The starting design was a 63-residue minibinder, two helices joined by a loop, set against a largely helical face of 2'-deoxynucleoside 5'-phosphate N-hydrolase 1 from Bradyrhizobium sp. SZCCHNRI2049.

Target sequence: MKKVYLIGSLRNPQLPVIGNHIRDLGFDVFDDWWAGGYEADDWWQKYEQTKGRSYAEALGDRYAKHIFEFDLHHLNTSDLGVLVLPAGKSGHIEMGYLIGRGIPCYVLFEGEPERFDVMYRFASKVFLHLDDLLTELKGVFHAE

Starting design: MMSRREELKKDLKDAHEKFRKELREAKKSGGPISDEEFDRLEKLFDKYIDALEALLKEEKKEQ

Modelled complex:
């Protein structure tokens, strides 16, 4: 077991730090690619609108195609996922994709969440504190 | 000597950073992005997308 797909909001300044902690355990981590860049998503939308494209048209265009295929390749080749919350629609779609493929996905909340949602039962395990997640991942790495 | 995969990863990181730096500079003025800035951003973004495609092709060969 060697590769983690790290999922989270690019507006979260802790995501790179968490990624580095997971790398320090010995994993390869996919965490800082285009699919997560909010500045680039905002520019992509502006660019496509300037070209006169609707959302449906833009999703069929070159930029969306290549960015999606790159992320999909990494989704398909990862051994486990980690979703760091809060996160948006894209992150939950990615977690759902991984779980649907039979790839385990762990979820890290930022402490006790204010609102519960039973659908997080899809996760292999849910954590409220980073140290507990890292302890679990350390055990997972050494089981290989 | 870097492997082909390592070269492509470096190219991707460099292209991505050039685009992000230019975008942040264009946004610092607080005004709309000029036509000239837009054209430069488009070219930098194209290079980033080309680098993505090149790296993906190489990674699929090694898998």
């Amino acid at each position: 077991m060697k590769k983690v797909y790290l999922i989270g909001s690019l507006r979260n300044p802790q995501l790179p730090v968490i990624g580095n902690h997971i790398r320090d355990l010995g994993f390869d981590v996919f965490d800082d690619w285009w699919a997560g860049g909010y500045e680039a998503d905002d520019w992509w939308q502006k660019y496509e609108q300037t070209k006169g494209r609707s959302y449906a048209e833009a999703l069929g265009d070159r930029y969306a195609k290549h960015i999606f295929e790159f992320d999909l390749h990494h989704l398909n080749t990862s051994d486990l996922g980690v979703l760091v919350l809060p996160a948006g629609k894209s992150g939950h779609i990615e977690m759902g994709y991984l779980i649907g493929r039979g790839i385990p996905c762990y979820v890290l909340f930022e402490g006790e969440p204010e609102r519960f949602d039973v659908m997080y039962r899809f996760a292999s395990k849910v954590f409220l504190h980073l140290d507990d997640l890292l302890t679990e991942l350390k055990g997972v790495f050494h089981a290989e | 000597m870097m492997s082909r995969r390592e070269e492509l990863k470096k190219d991707l990181k460099d292209a991505h950073e050039k685009f992000r730096k230019e975008l942040r500079e264009a946004k610092k003025s607080g005004g709309p992005i000029s036509d000239e800035e837009f054209d430069r951003l488009e070219k930098l973004f194209d290079k980033y997308i080309d680098a993505l495609e090149a790296l993906l092709k190489e990674e699929k060969k090694e898998q």

The binder's first helix lay against target Trp34, Glu39, Ala40 and Trp43. Its second ran from target Trp43 and Tyr47 past Tyr63, Ile67 and Phe70 to His74, making salt bridges to Lys51 and Arg62. Every structure here, and every gain, loss or tie, was computed rather than measured.

Round 1 changed binder phenylalanine 45 to methionine and isoleucine 49 to tryptophan, and the calculation disfavored the pair. Both original residues had touched target Tyr63 and Ile67, with Phe45 also reaching Trp43. The variant had no reliable placement on the target, and the effects of losing one ring and adding a bulkier one could not be separated.

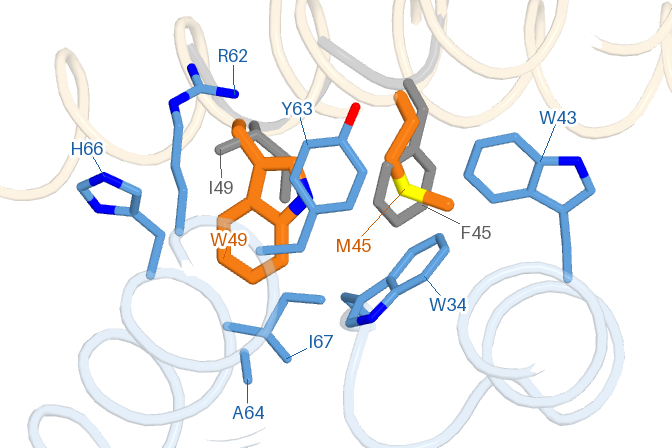
Phenylalanine 45 to methionine and isoleucine 49 to tryptophan, overlaid on the earlier pose near target Trp43, Tyr63 and Ile67, with old side chains gray, new ones orange and target residues blue. In every panel, a dashed line is a polar contact in that particular model; some don't hold up in repeat predictions, and the text doesn't count them.

Round 2, tyrosine 48 to phenylalanine, was neutral in the calculation, so the start remained the running best. Tyr48 had rested on target Trp34 and hydrogen-bonded to its backbone, while phenylalanine made no lasting contact. That interaction seemed dispensable.

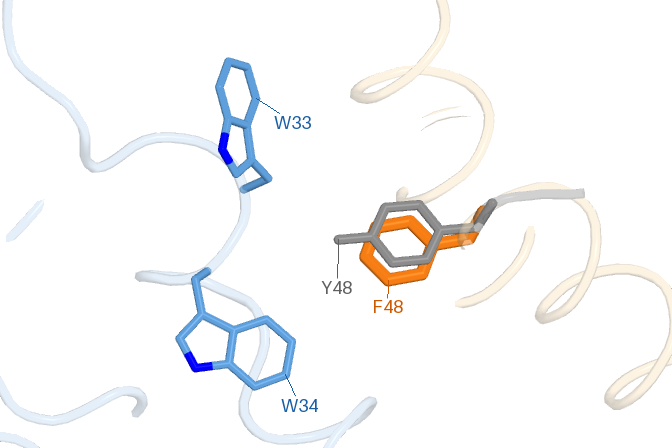
Tyrosine 48 to phenylalanine, beside target Trp33 and Trp34.

Phenylalanine 45 to histidine was disfavored in round 3. The contacts with target Trp43, Tyr63 and Ile67 gave way to an uncertain pose. A smaller, more polar ring probably suited these hydrophobic neighbors poorly.

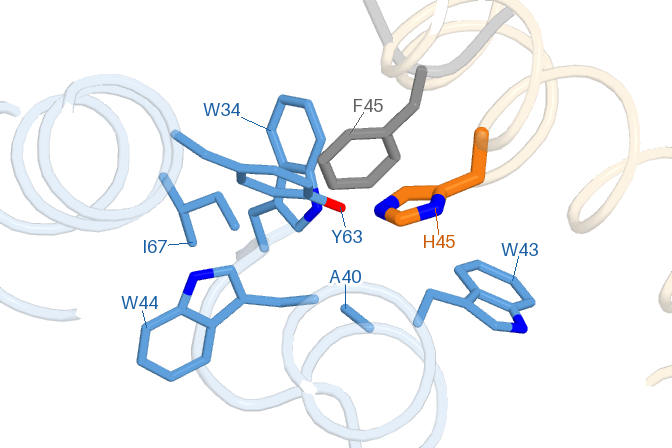
Phenylalanine 45 to histidine, among target Trp43, Tyr63 and Ile67.

Round 4 combined histidine 16 to phenylalanine with leucine 52 to histidine, and the calculation favored the result, which became the running best. Position 16 moved from target Trp34 to Gly36, whose exposed backbone can accommodate a flat ring. His52 kept leucine's contacts with target Ile67 and Phe70 and added packing and hydrogen bonds with His66. Either substitution could have supplied the gain.

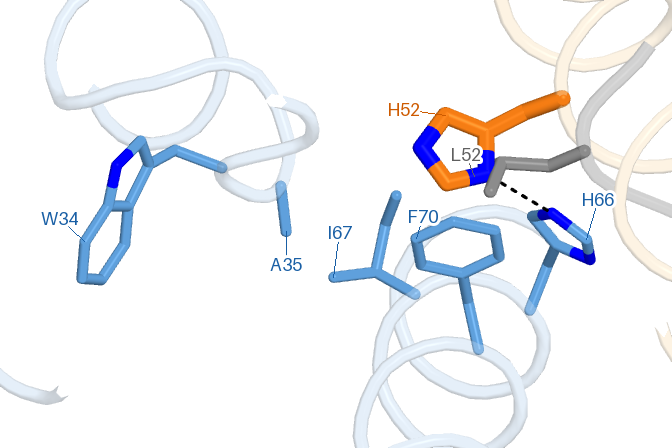
Leucine 52 to histidine, near target His66, Ile67 and Phe70.

In round 5, glutamate 58 to glutamine made no appreciable difference to the calculation and was not kept. Neither side chain engaged the target, so this second-helix charge appeared to matter little.

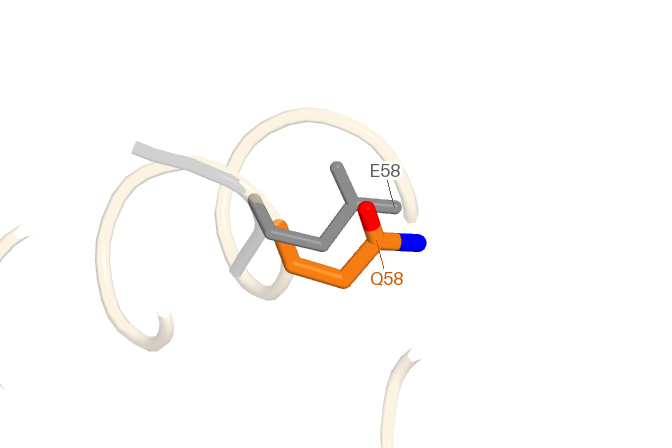
Glutamate 58 to glutamine, with no target residue close enough to draw.

Lysine 9 to leucine and leucine 55 to methionine, paired in round 6, were strongly disfavored. Lys9 had made no persistent contact, whereas Leu55 had leaned on target Phe70. No dependable pose emerged, leaving open whether the lost charge or the more flexible methionine was responsible.

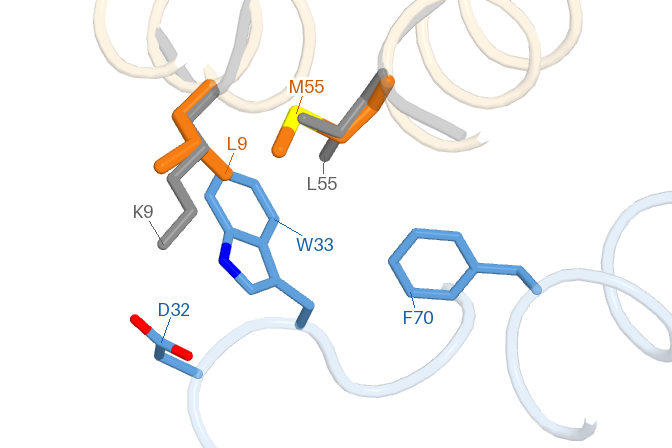
Lysine 9 to leucine and leucine 55 to methionine, overlaid on the earlier pose near target Asp32, Trp33 and Phe70.

The calculation favored glutamate 37 to glutamine in round 7, and it joined the running best. This second-helix position had no stable target contact before or after, and binder Tyr48 lost a hydrogen bond to the backbone of target Gly36. The contacts did not explain the gain.

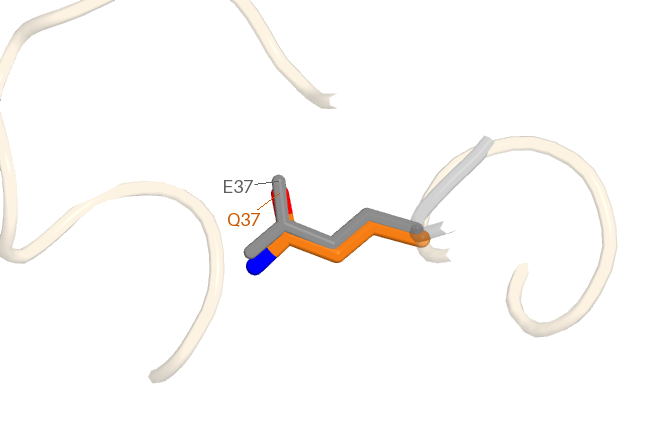
Glutamate 37 to glutamine, with no target residue within drawing range.

Round 8 tried leucine 41 to phenylalanine, which was heavily disfavored. Leu41 had sat against target Trp43, and with phenylalanine the binder could not be placed with confidence. The space beside the tryptophan may have been too tight for a rigid ring.

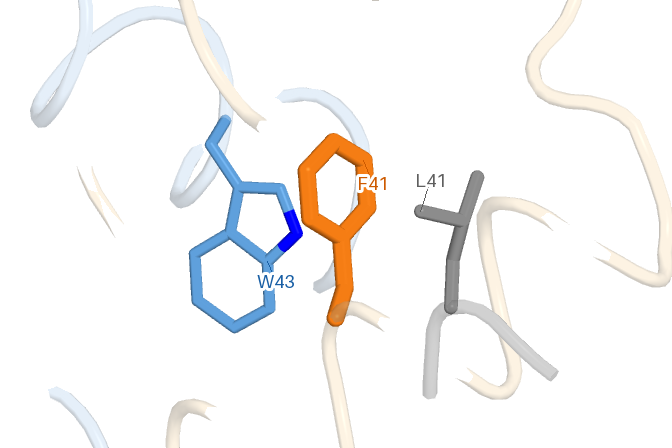
Leucine 41 to phenylalanine, next to target Trp43.

In round 9, aspartate 46 to glutamine together with histidine 52 to leucine was disfavored. Gln46 traded the salt bridge to target Arg62 for packing and a hydrogen bond with Tyr63. Leu52 still touched target Ile67 and Phe70 but let go of His66. Each substitution removed a polar interaction, and either loss could have mattered.

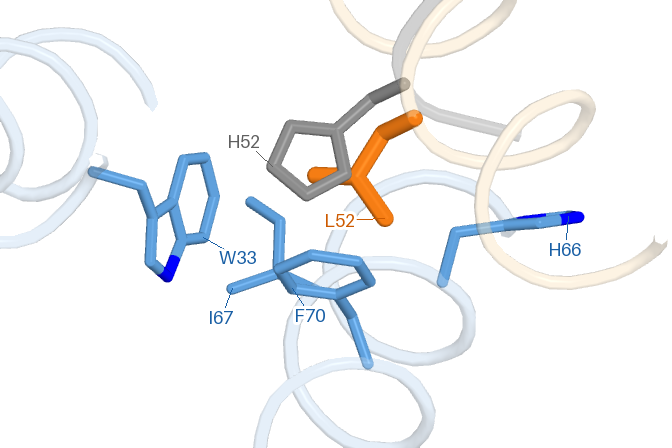
Histidine 52 to leucine, near target His66, Ile67 and Phe70.

Round 10 made lysine 9 to glutamate and histidine 52 to arginine, a combination the calculation disfavored. Arg52 kept a hydrogen bond to target His66 and contact with Phe70, but no longer reached Ile67. Position 9 made no regular contact in either form. A poorer fit at 52 and the charge reversal at 9 were both possible causes.

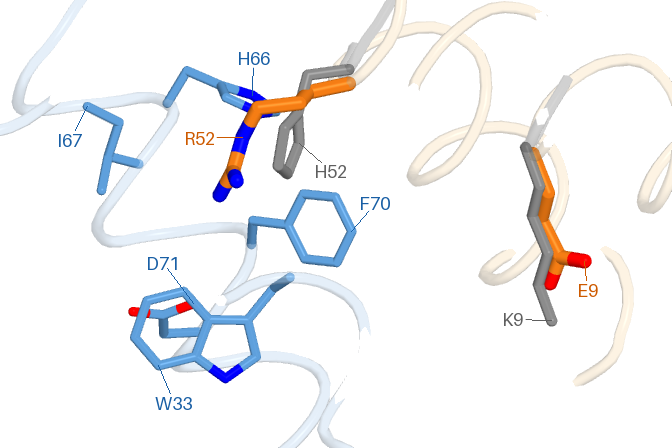
Histidine 52 to arginine and lysine 9 to glutamate, with target Trp33, His66, Ile67 and Phe70.

Phenylalanine 45 to tyrosine, in round 11, was disfavored. The ring still lay against target Ala40, Trp43 and Tyr63, and gained a hydrogen bond to the Ala40 backbone. Farther along, however, binder His52 and Leu56 lost hold of target His66. Accommodating the hydroxyl may have shifted the helix.

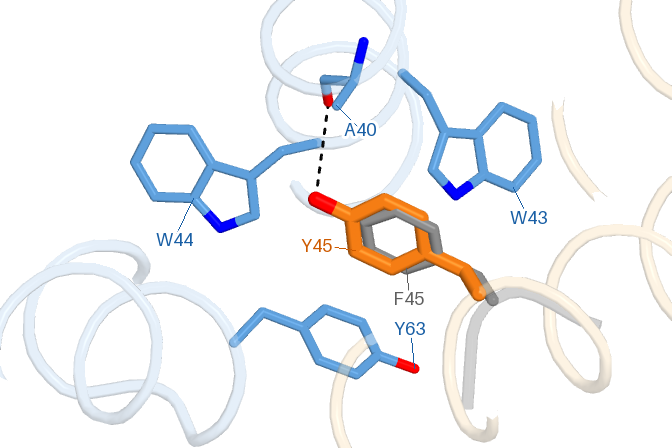
Phenylalanine 45 to tyrosine, among target Ala40, Trp43, Trp44 and Tyr63.

Round 12 changed lysine 9 to tryptophan, and the calculation strongly disfavored it. Although Lys9 had no consistent partner, the variant lacked a credible pose. Every substitution tried here had removed the positive charge, which may have been useful near target Asp32, though only this one was tested alone.

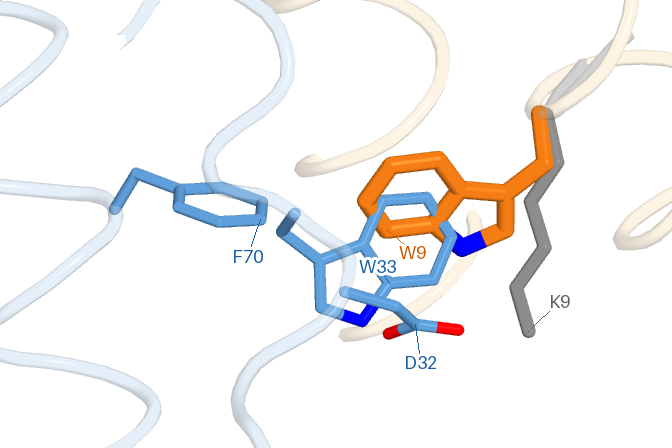
Lysine 9 to tryptophan, overlaid on the earlier pose near target Asp32, Trp33 and Phe70.

Glutamate 59 to proline was sharply disfavored in round 13. Glu59 had only grazed target His73 and His74, yet the pose became unreliable. Proline lacks the backbone hydrogen a helix needs and probably distorted the end of the second helix.

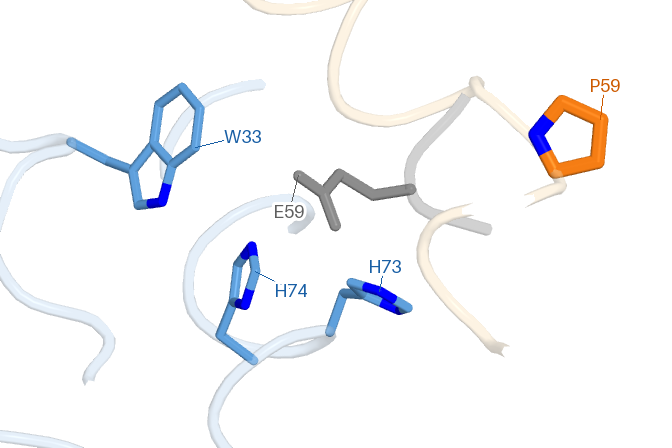
Glutamate 59 to proline, overlaid on the earlier pose beside target His73 and His74.

Round 14 paired phenylalanine 45 to tyrosine with glutamate 59 to tyrosine, and was disfavored. Tyr45 exchanged target Ala40 for Trp44, while Tyr59 hydrogen-bonded to Asp32 and met Phe70 and His74. As in round 11, binder His52 and Leu56 parted from target His66, a loss the new contacts apparently did not offset.

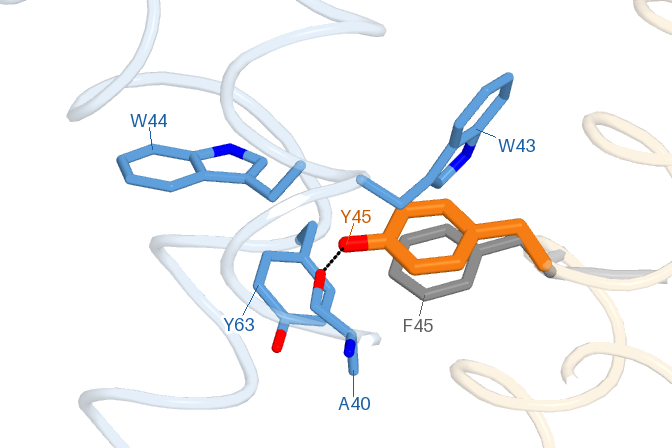
Phenylalanine 45 to tyrosine, with target Ala40, Trp43, Trp44 and Tyr63.

In round 15 the calculation disfavored arginine 5 to valine. Neither residue held on to the target, so contacts offered no explanation. Valine's low helix propensity or the lost positive charge may have contributed.

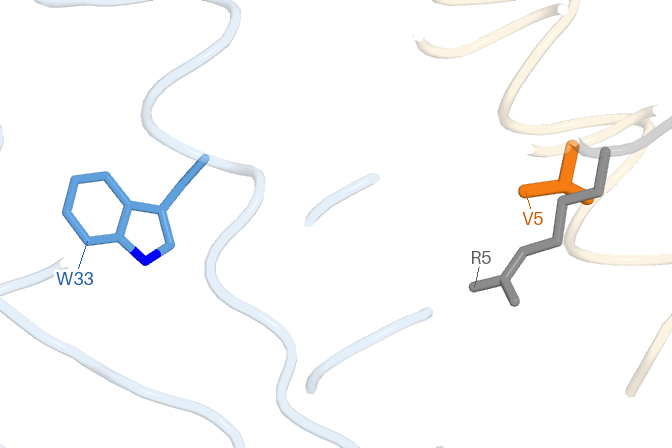
Arginine 5 to valine, near target Trp33.

Phenylalanine 45 to tyrosine with leucine 56 to valine, in round 16, was disfavored by a wide margin. Leu56 had spanned target His66, Glu69, Phe70 and His73, and the variant had no trustworthy pose. Tyr45 alone had cost less, suggesting that the shorter valine added to the damage.

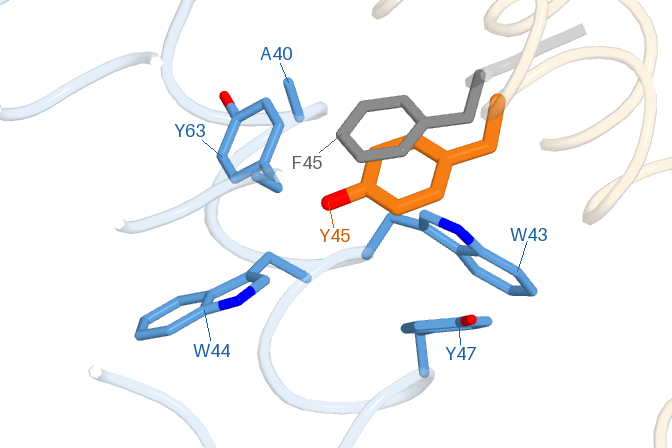
Phenylalanine 45 to tyrosine, surrounded by target Ala40, Trp43, Tyr47 and Tyr63.

Round 17, glutamate 59 to leucine, was disfavored. Leucine settled against target Phe70 and His73, making fuller contact than glutamate had, but binder His52 and Leu56 lost His66. Extra packing at the helix end may have come at the expense of its middle.

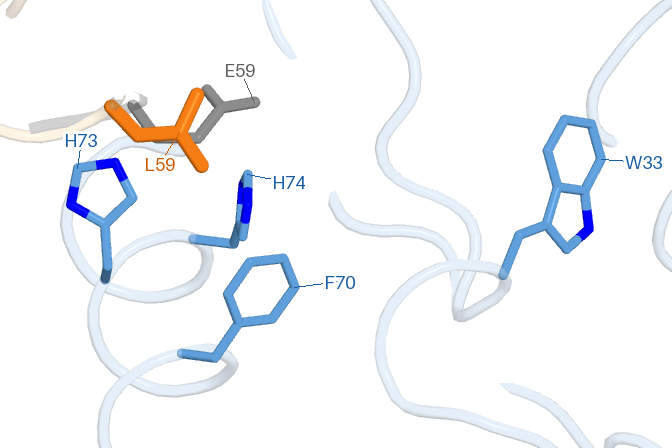
Glutamate 59 to leucine, near target Phe70, His73 and His74.

In round 18, leucine 23 to phenylalanine was favored and became part of the running best. Leu23, on the first helix, had only brushed target Glu39 and Trp43. Phenylalanine packed against both and against Asp42, and binder Phe19 gained contact with Glu39. The larger ring probably filled space that leucine had left open.

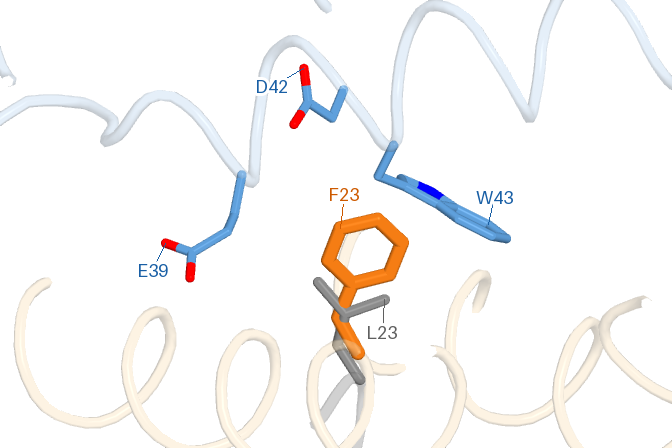
Leucine 23 to phenylalanine, beside target Glu39, Asp42 and Trp43.

Round 19 brought leucine 41 to isoleucine and glutamate 42 to alanine, which the calculation favored, and both were kept. Ile41 preserved the contact with target Trp43 without adding bulk. Ala42 gave up a hydrogen bond to target Tyr47 but still touched it, and binder Arg20 gained a salt bridge to target Glu39. A small nonpolar residue may have suited the tyrosine better than a charged one, though neither substitution was tested alone.

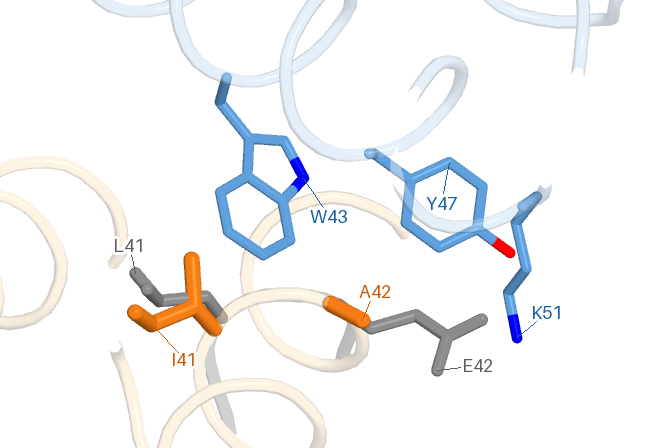
Leucine 41 to isoleucine and glutamate 42 to alanine, with target Trp43, Tyr47 and Lys51.

That design was the best overall, strongly favored over the start and with a confidently predicted interface. It carried Phe16, Phe23, Gln37, Ile41, Ala42 and His52.

Final design: MMSRREELKKDLKDAFEKFRKEFREAKKSGGPISDEQFDRIAKLFDKYIDAHEALLKEEKKEQ

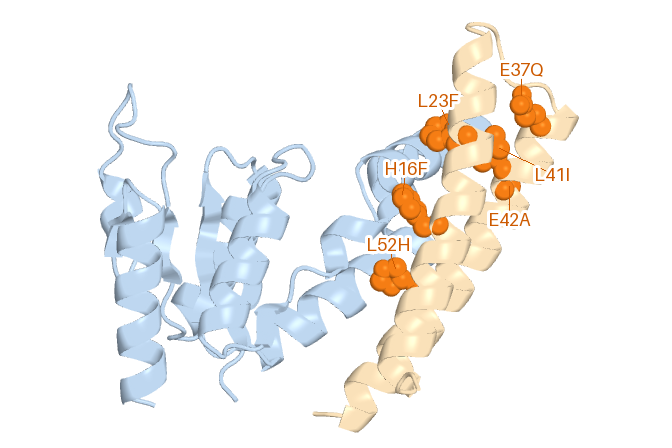
The final complex, with the target pale blue, the binder pale orange and side chains that differ from the start as orange spheres.

Against this target, the predictions favored a hydrophobic cluster around its Trp43, formed by binder Phe19, Phe23, Phe38, Ile41 and Phe45. Position 23 benefited from a ring, 41 did best with an aliphatic side chain, and 45 preferred phenylalanine to histidine or tyrosine. Binder Ala42 against target Tyr47 and Phe16 against Gly36 each arrived in a favored pair. Along the second helix, the preferred arrangement put Ile49 on target Tyr63, His52 hydrogen-bonded to His66, and Leu55 and Leu56 on Phe70.

Complementary charges bordered this core in the final model. Binder Arg20 and Arg24 met target Glu39, binder Asp46, Asp50 and Glu53 met Arg62, and binder Lys9 and Lys60 met Asp32 and Glu69, respectively. The predictions favored keeping Arg5 and Lys9 and using glutamine at 37, for reasons the contacts left unclear. They weighed against phenylalanine at 41, proline in the second helix, and new contacts at 45 or 59 that came with a loss of the hold on target His66.